Q: A tyrosine on one of the target's helices lies against the nanobody's CDR2 loop. What surrounds it? The target is a YkoP-like domain-containing protein from Bacillaceae.

Target sequence: MPKTMKEKAVQCLLAMWGAVDPIYYACSRLEYAGEEADGRRSIFRVRPLQYKGETIRLSDGTMIEANDWLLKIHLHNVRLVRELLHYKSDIKKGRYIFEQVKTGLPYVAYHLYHHEQSARMKGIIGITMLNKGCERLGFEIVDISNPLYRWFKTASLLPLMAVAKSCVSPFSRPPKYLLMSKEKLFSLYGYHLIH

Starting nanobody: QVQLVETGGGLVQPGGSLRLSCTASGFTVSSYVMNWVRQAPGKGLEWLSSILPGNGATLYADSVKGRFTISRDNAKNTLYLQMNSLQPDDTAVYFCAKTDVGSDAEGRVYWGQGTQVTVSS

This is the structural model for those sequences.
């Protein structure tokens, strides 16, 4: 496809996907983790999740076992991709994504701290193919050990990555868990860090 | 290079009011968690208030809730602490602080030099 026709096809798919996203949001019990100064909602949408996978030991000693509660984080992918269309270089796109995640994590911490189920939650979990560099924000990146589940998540994310590939770093990584313990999240992004 | 400069301290009578300012350079205040912390003579640091990036959600220690107000002016890249109903036990050096995550994924706190507030008749 010519570059201009491919860009128009991408924008058409984003418009159709954006029309469906509010219905998905309303049906999935997602909540936004905060609101930006200009009235736009946070790049993070969150919900409680009961973990069903294999036991994971985080570097701070936190054990995440089956049936433990976590706060699942979702990037608002339609909004993210639309904003990335304004950048020409992959370096600038990567920097933009990194800064948006960094700015949003204090609101995730705030949301978890004030959550009615906060005491039983062990941390936050995300599943993404856009995981490069997230260690610098305090995430641990953990392989999804079940190959059928990993394949299923890859397939479910392919339409998004196909739409976004001209806007983000090279599409090639399998999805992985992004994990951060509640204590690490509060230590890095919580307001009680100042002593 | 990150720099924080506190101003607005001074002598005030009990029940009085004072507004502290913290002018930041080397970063944008609205992009980070910004904090006020104080240290009374011979005592440890006491966290007072924080303002979150973006829409500016605010948090307060119980000891100052209802009397102190954190705010910022993004155009001036400046953080404020409005202090009302001051009492002698509010006497302290007041610090502005930026919380960040370093490249090694370690928490970092960047401090200003502090400004003295003395509440005395």
């Amino acid at each position: 496809m010519p570059k201009t026709m491919k860009e128009k096809a991408v924008q058409c798919l984003l418009a159709m996907w954006g029309a469906v996203d509010p219905i998905y949001y309303a049906c999935s019990r997602l909540e936004y983790a905060g609101e930006e100064a200009d009235g736009r909602r946070s790049i993070f949408r969150v919900r409680p999740l009961q973990y069903k996978g294999e036991t994971i030991r985080l570097s701070d000693g936190t054990m995440i076992e089956a049936n433990d509660w976590l706060l699942k984080i979702h990037l608002h992918n339609v909004r993210l991709v639309r904003e990335l269309l304004h950048y020409k270089s992959d370096i600038k796109k990567g920097r933009y994504i990194f800064e948006q995640v960094k700015t949003g994590l204090p609101y995730v911490a705030y949301h978890l701290y004030h959550h009615e189920q906060s005491a039983r939650m062990k941390g936050i979990i995300g599943i993404t193919m856009l995981n490069k560099g997230c260690e610098r924000l305090g995430f641990e990146i953990v392989d999804i050990s079940n190959p059928l589940y990993r394949w299923f998540k890859t397939a479910s994310l392919l339409p998004l990555m196909a739409v976004a590939k001209s806007c983000v770093s090279p599409f090639s990584r399998p999805p992985k868990y992004l994990l951060m313990s509640k204590e690490k999240l509060f230590s890095l992004y919580g307001y009680h860090l100042i002593h | 290079q990150v720099q924080l400069v506190e101003t607005g301290g001074g002598l005030v009578q009990p029940g009085g009011s004072l507004r502290l300012s913290c002018t930041a350079s080397g970063f944008t205040v609205s992009s980070y968690v910004m904090n006020w912390v104080r240290q009374a003579p011979g005592k440890g640091l006491e966290w007072l208030s924080s303002i979150l990036p973006g829409n500016g959600a605010t948090l307060y220690a119980d000891s100052v809730k209802g009397r102190f107000t954190i705010s910022r002016d993004n155009a001036k890249n400046t953080l404020y602490l409005q202090m009302n109903s001051l009492q002698p036990d509010d006497t302290a050096v007041y610090f502005c602080a930026k919380t960040d995550v370093g490249s090694d994924a370690e928490g970092r706190v960047y401090w200003g030099q502090g400004t003295q507030v003395t509440v005395s008749s």

A: That is target Y107, flanked by P106 and Y110. The binder's CDR3 reaches target K102, R136, L188 and Y189, while its framework meets the target's C-terminal tail. Numbering runs sequentially along each chain, not by an antibody scheme. However plausible, the structures and binding effects here are all computed, not measured.

Q: Take the start as the baseline. True or false: A105G strengthens binding.

A: False; predicted binding gets weaker. A105 in CDR3 rests against target R136, and the glycine variant has no reliable pose. Losing the methyl group may remove that contact and loosen the loop.

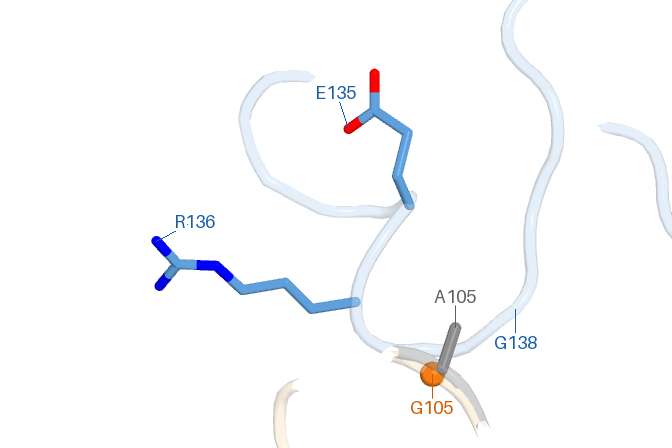
A105G near target E135, R136 and G138, with the old side chain gray, the new orange and target residues blue. Each close-up shows one of several predicted models, with close polar atoms joined by dashes; the description keeps to bonds found in a majority of the models.

Q: Does L52F make this a weaker binder?

A: Yes, far weaker in the prediction. L52 in CDR2 nestles against target P106, Y107 and Y110. With phenylalanine, no convincing arrangement emerges, so a poor fit for the rigid ring is only an inference.

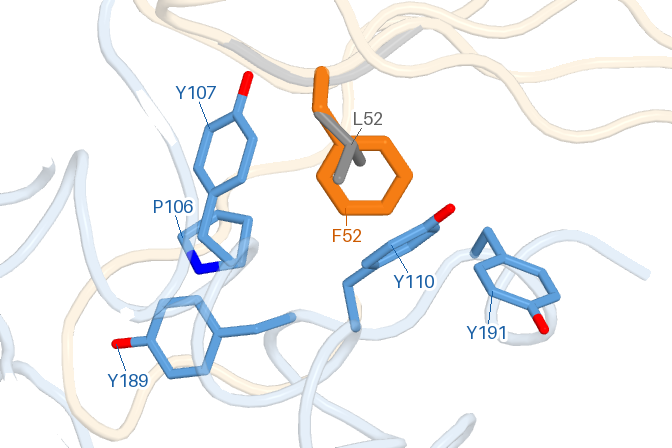
L52F laid onto the baseline pose, near target P106, Y107 and Y110.

Q: Does A57D confer improved recognition of the target?

A: No, predicted recognition worsens. A57 in CDR2 touches target Y107, and the aspartate variant cannot be placed with confidence. A charge is probably costly beside that aromatic ring.

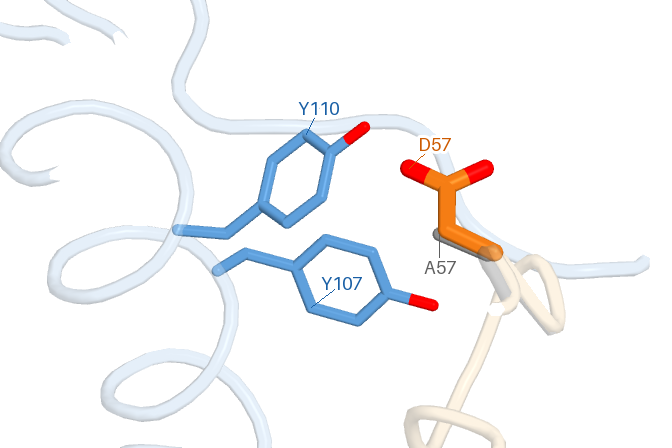
A57D laid onto the baseline pose, near target Y107 and Y110.

Q: What outcome would you anticipate from N35D?

A: A steep predicted decline. Binder N35 lies against target I194, and the variant's pose is uncertain. Aspartate is similar in size, which suggests that the trouble is its charge beside a hydrophobic side chain.

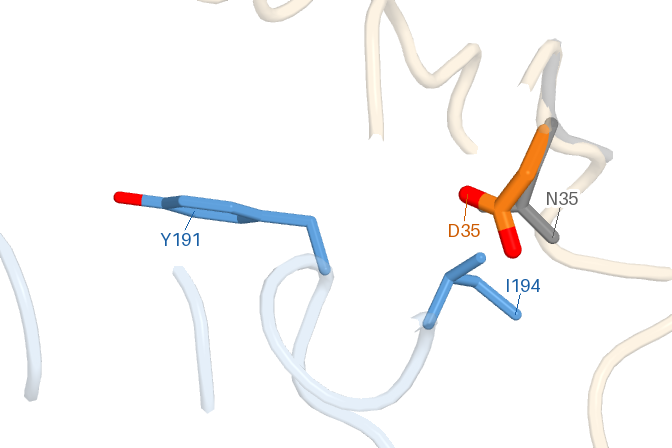
N35D laid onto the baseline pose, near target Y191 and I194.

Q: True or false: G107R strengthens binding.

A: True, predicted binding improves greatly, and this variant becomes the baseline. G107 in CDR3 only grazes target L188. Arginine packs against it and hydrogen-bonds to the target backbone at S187, G190 and L193. The backbone of binder V101 also gains a hydrogen bond to target K102. Arginine's long reach and hydrogen-bond donors probably suit the carbonyls exposed around this helix end.

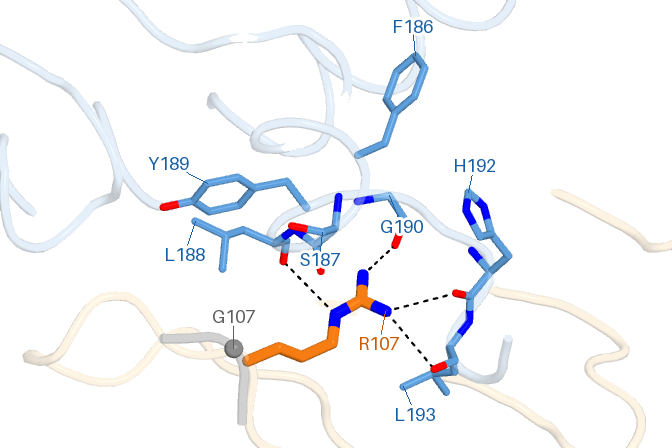
G107R with target S187, L188, G190 and L193.

Q: Can you tell me whether A57L weakens the binder?

A: Not weaker; it is predicted to be stronger, and the change joins G107R in the baseline. Binder A57 now makes only glancing contact with target Y107, whereas leucine lies against both Y107 and Y110. Taken with A57D, this suggests that the aromatic patch prefers a nonpolar partner large enough to span it.

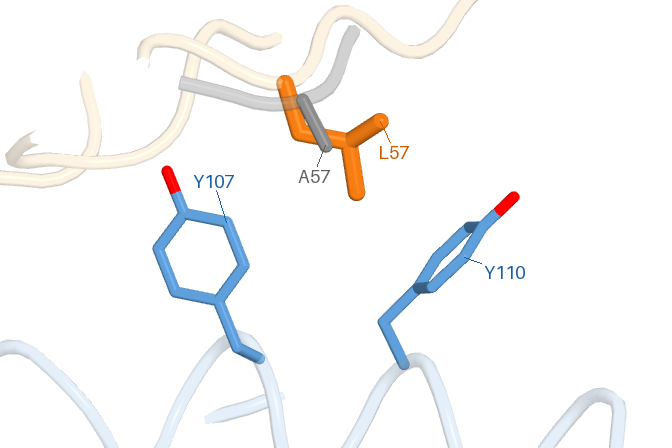
A57L with target Y107 and Y110.

Q: Does R107P improve recognition?

A: No, modelled recognition worsens sharply. In this baseline, binder R107 hydrogen-bonds to the backbone of target F186, S187 and L188. Proline still touches L188 but cannot donate those bonds, and the bond from binder V101 to target K102 also goes. Target K184 gains a hydrogen bond to the backbone of binder A105 and a salt bridge with binder E106, apparently too little to compensate.

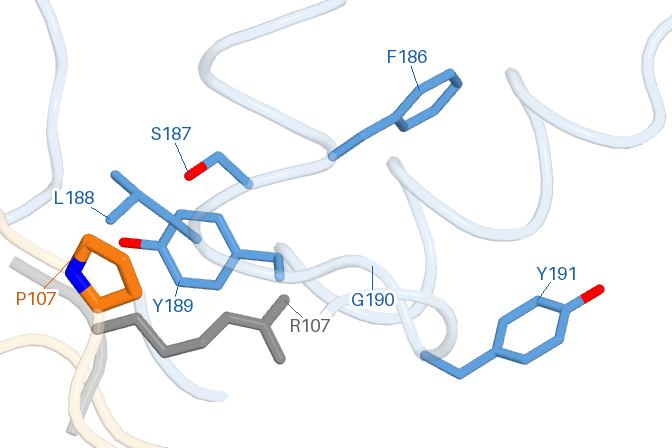
R107P with target F186, S187 and L188.

Q: What would you expect from S103Y?

A: Essentially no change in predicted binding, so the baseline stays. S103 in CDR3 brushes target R136. Tyrosine instead meets target F98, and binder N35 picks up target L193, but the added contacts bring no clear benefit.

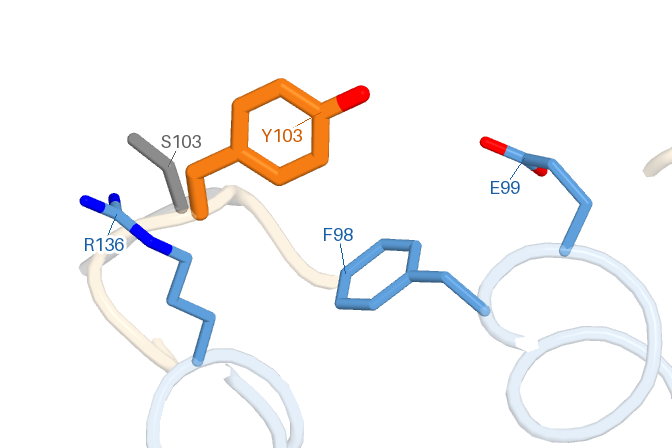
S103Y with target F98, E99 and R136.

Q: True or false: S103D strengthens binding.

A: False; computed binding is essentially unchanged, and serine stays. Aspartate, like serine, scarcely reaches target R136. Despite the opposite charges, no salt bridge appears.

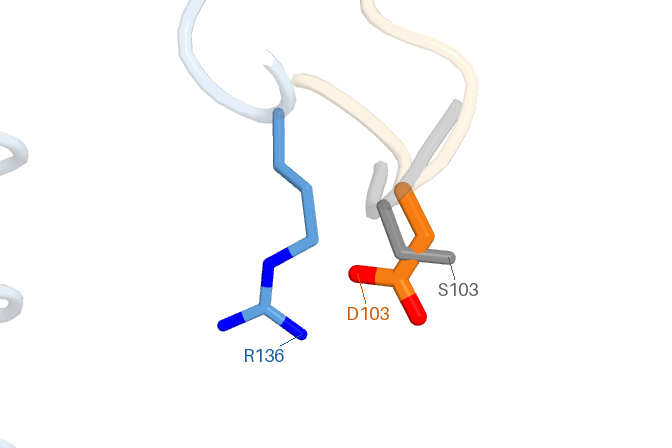
S103D with target R136.

Q: Is the N55W variant a weaker binder?

A: Not weaker, just about equivalent in the prediction, and it is not kept. N55 in CDR2 contacts target E36 and Y107, and its backbone hydrogen-bonds to Y107. Tryptophan extends the packing to target G34 and E35 but lacks that bond, so gain and loss may cancel.

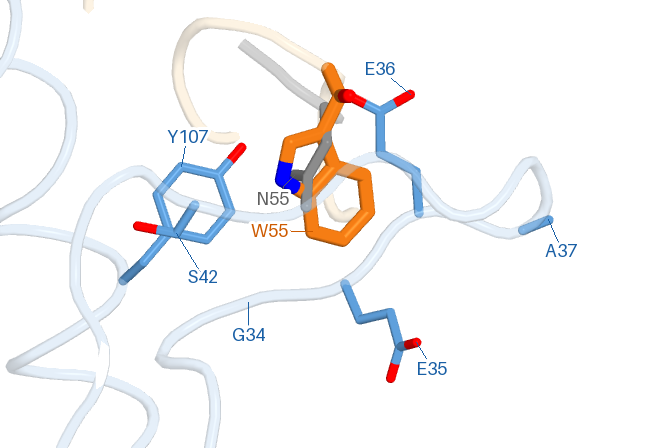
N55W with target G34, E35, E36 and Y107.

Q: Does L52H confer better recognition?

A: No, predicted recognition is far worse. Binder L52 sits against target P106 and Y107, while the histidine variant finds no dependable pose. A short, polar ring may be a poor substitute on that nonpolar surface.

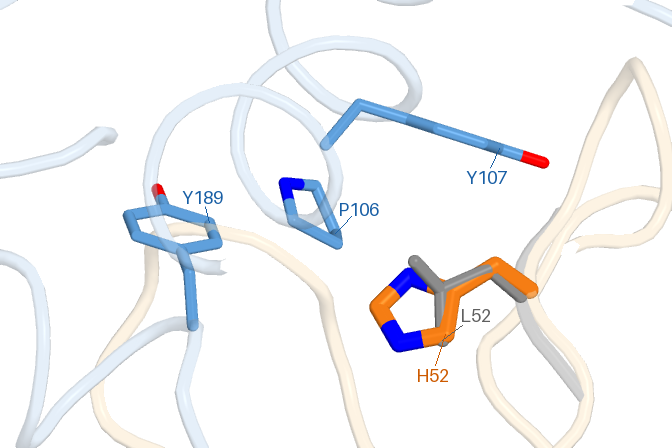
L52H laid onto the baseline pose, near target P106, Y107 and Y189.

Q: What would you anticipate for P53A?

A: A decline in predicted binding. P53 in CDR2 fits against target T103 and P106. Alanine keeps the backbone hydrogen bond to target Y107 but loses that packing. The proline ring probably supplies useful surface and may also steady the loop.

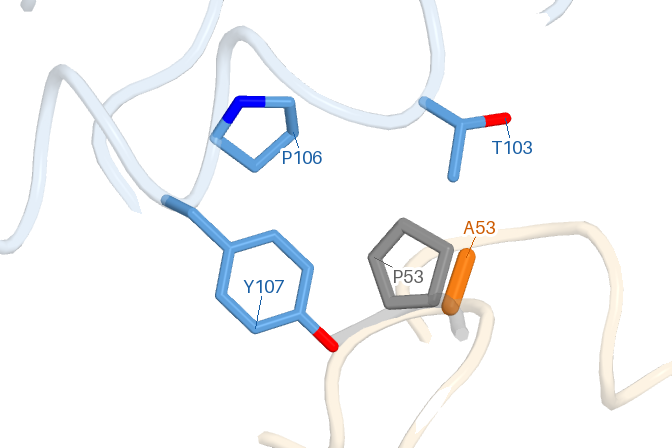
P53A with target T103, P106 and Y107.

Q: True or false: V101Y strengthens binding.

A: False; modelled binding gets much weaker. Like valine, tyrosine at this CDR3 position contacts target L188 and Y189 and bonds through its backbone to K102. It also reaches target P106, but binder A105 loses target R136. The bulk may displace the loop, though the contacts alone hardly explain so large a drop.

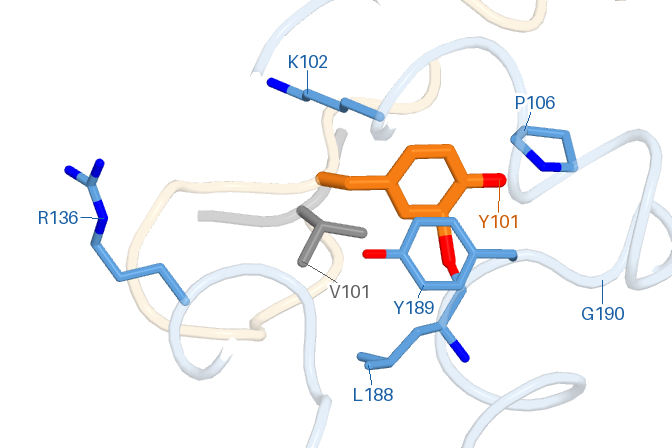
V101Y with target K102, P106, R136, L188 and Y189.

Q: I wonder whether L52Y makes the binder weaker.

A: Not weaker; predicted binding is about the same, and leucine stays. Tyrosine keeps target P106 and Y107, adds Y110 and H192, and hydrogen-bonds to H192. Meanwhile, binder P53 loses target P106, and binder R107 loses its bond to target S187. Perhaps the hydroxyl's bond offsets the cost of fitting a ring here, as phenylalanine and histidine seemingly cannot.

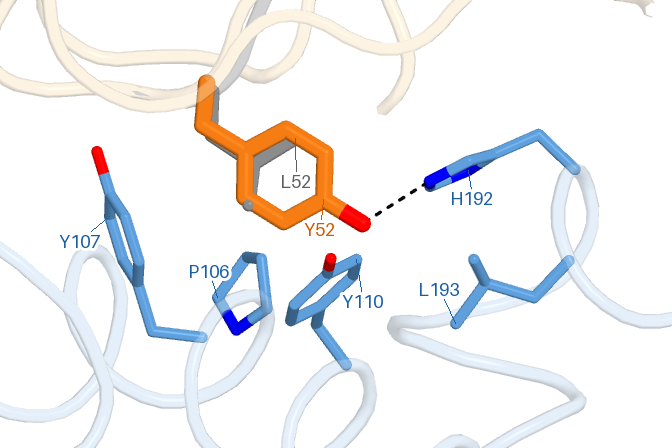
L52Y with target P106, Y107, Y110 and H192.

Q: Does G54A improve recognition?

A: No; predicted recognition is essentially unaffected, and glycine stays. Either residue at this CDR2 position only skims target Y107. Binder N35 and V109 gain contact with target L193, to no evident effect.

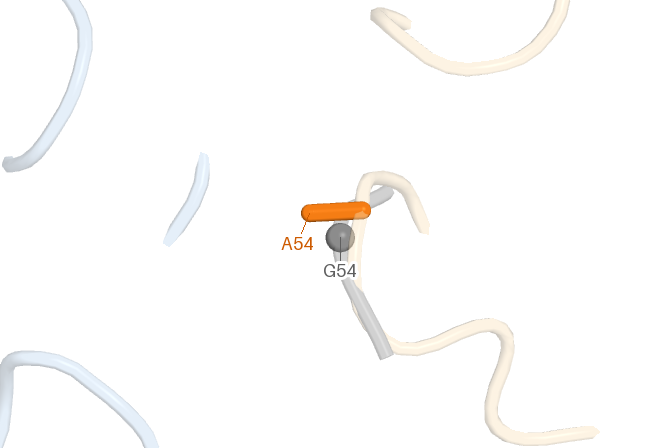
G54A, with no target residue close enough to be drawn.

Q: What outcome would you expect from R107I?

A: A large predicted decline. Binder R107 bonds to the backbone of target F186, S187 and L188, whereas the isoleucine variant has no trustworthy pose. Like glycine and proline, isoleucine lacks side-chain donors, which suggests that covering L188 is not enough.

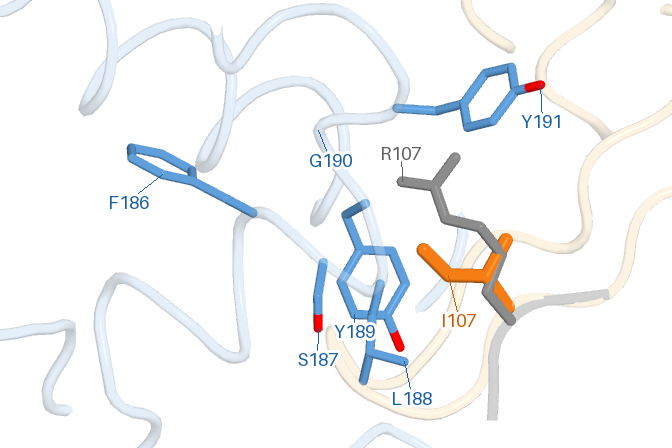
R107I laid onto the baseline pose, near target F186, S187 and L188.

Q: Which variant ranks highest overall?

A: The one carrying G107R and A57L. It ranks far above the start, and its interface is predicted with confidence.

Its sequence: QVQLVETGGGLVQPGGSLRLSCTASGFTVSSYVMNWVRQAPGKGLEWLSSILPGNGLTLYADSVKGRFTISRDNAKNTLYLQMNSLQPDDTAVYFCAKTDVGSDAERRVYWGQGTQVTVSS

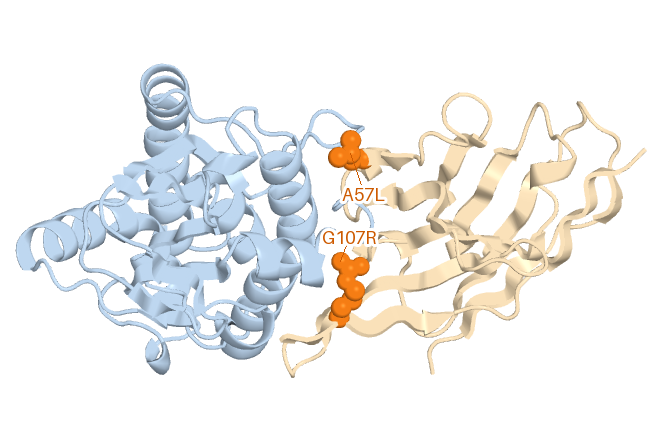
The whole final complex, target pale blue and binder pale orange, with binder L57 and R107 as orange spheres.

Q: What does this target want from a binder?

A: Along the target helix bearing P106, Y107 and Y110, the predictions favor nonpolar side chains from CDR2: leucine at 52, proline at 53 and leucine at 57, with the loop's backbone hydrogen-bonding to target Y107. In CDR3, they favor arginine at 107 to bond with the target backbone from F186 to L188, a compact valine at 101 against target L188 and Y189, and alanine at 105 against target R136. Binder D100 forms a salt bridge with target K102, and binder V33, W47 and L59 add packing, though no variant tests them.

Binder positions 54, 55 and 103 tolerate the changes tried, without gain. The predictions disfavor aspartate at 35 or 57, phenylalanine or histidine at 52, tyrosine at 101, trimming 53 or 105, and giving up arginine's hydrogen bonds at 107.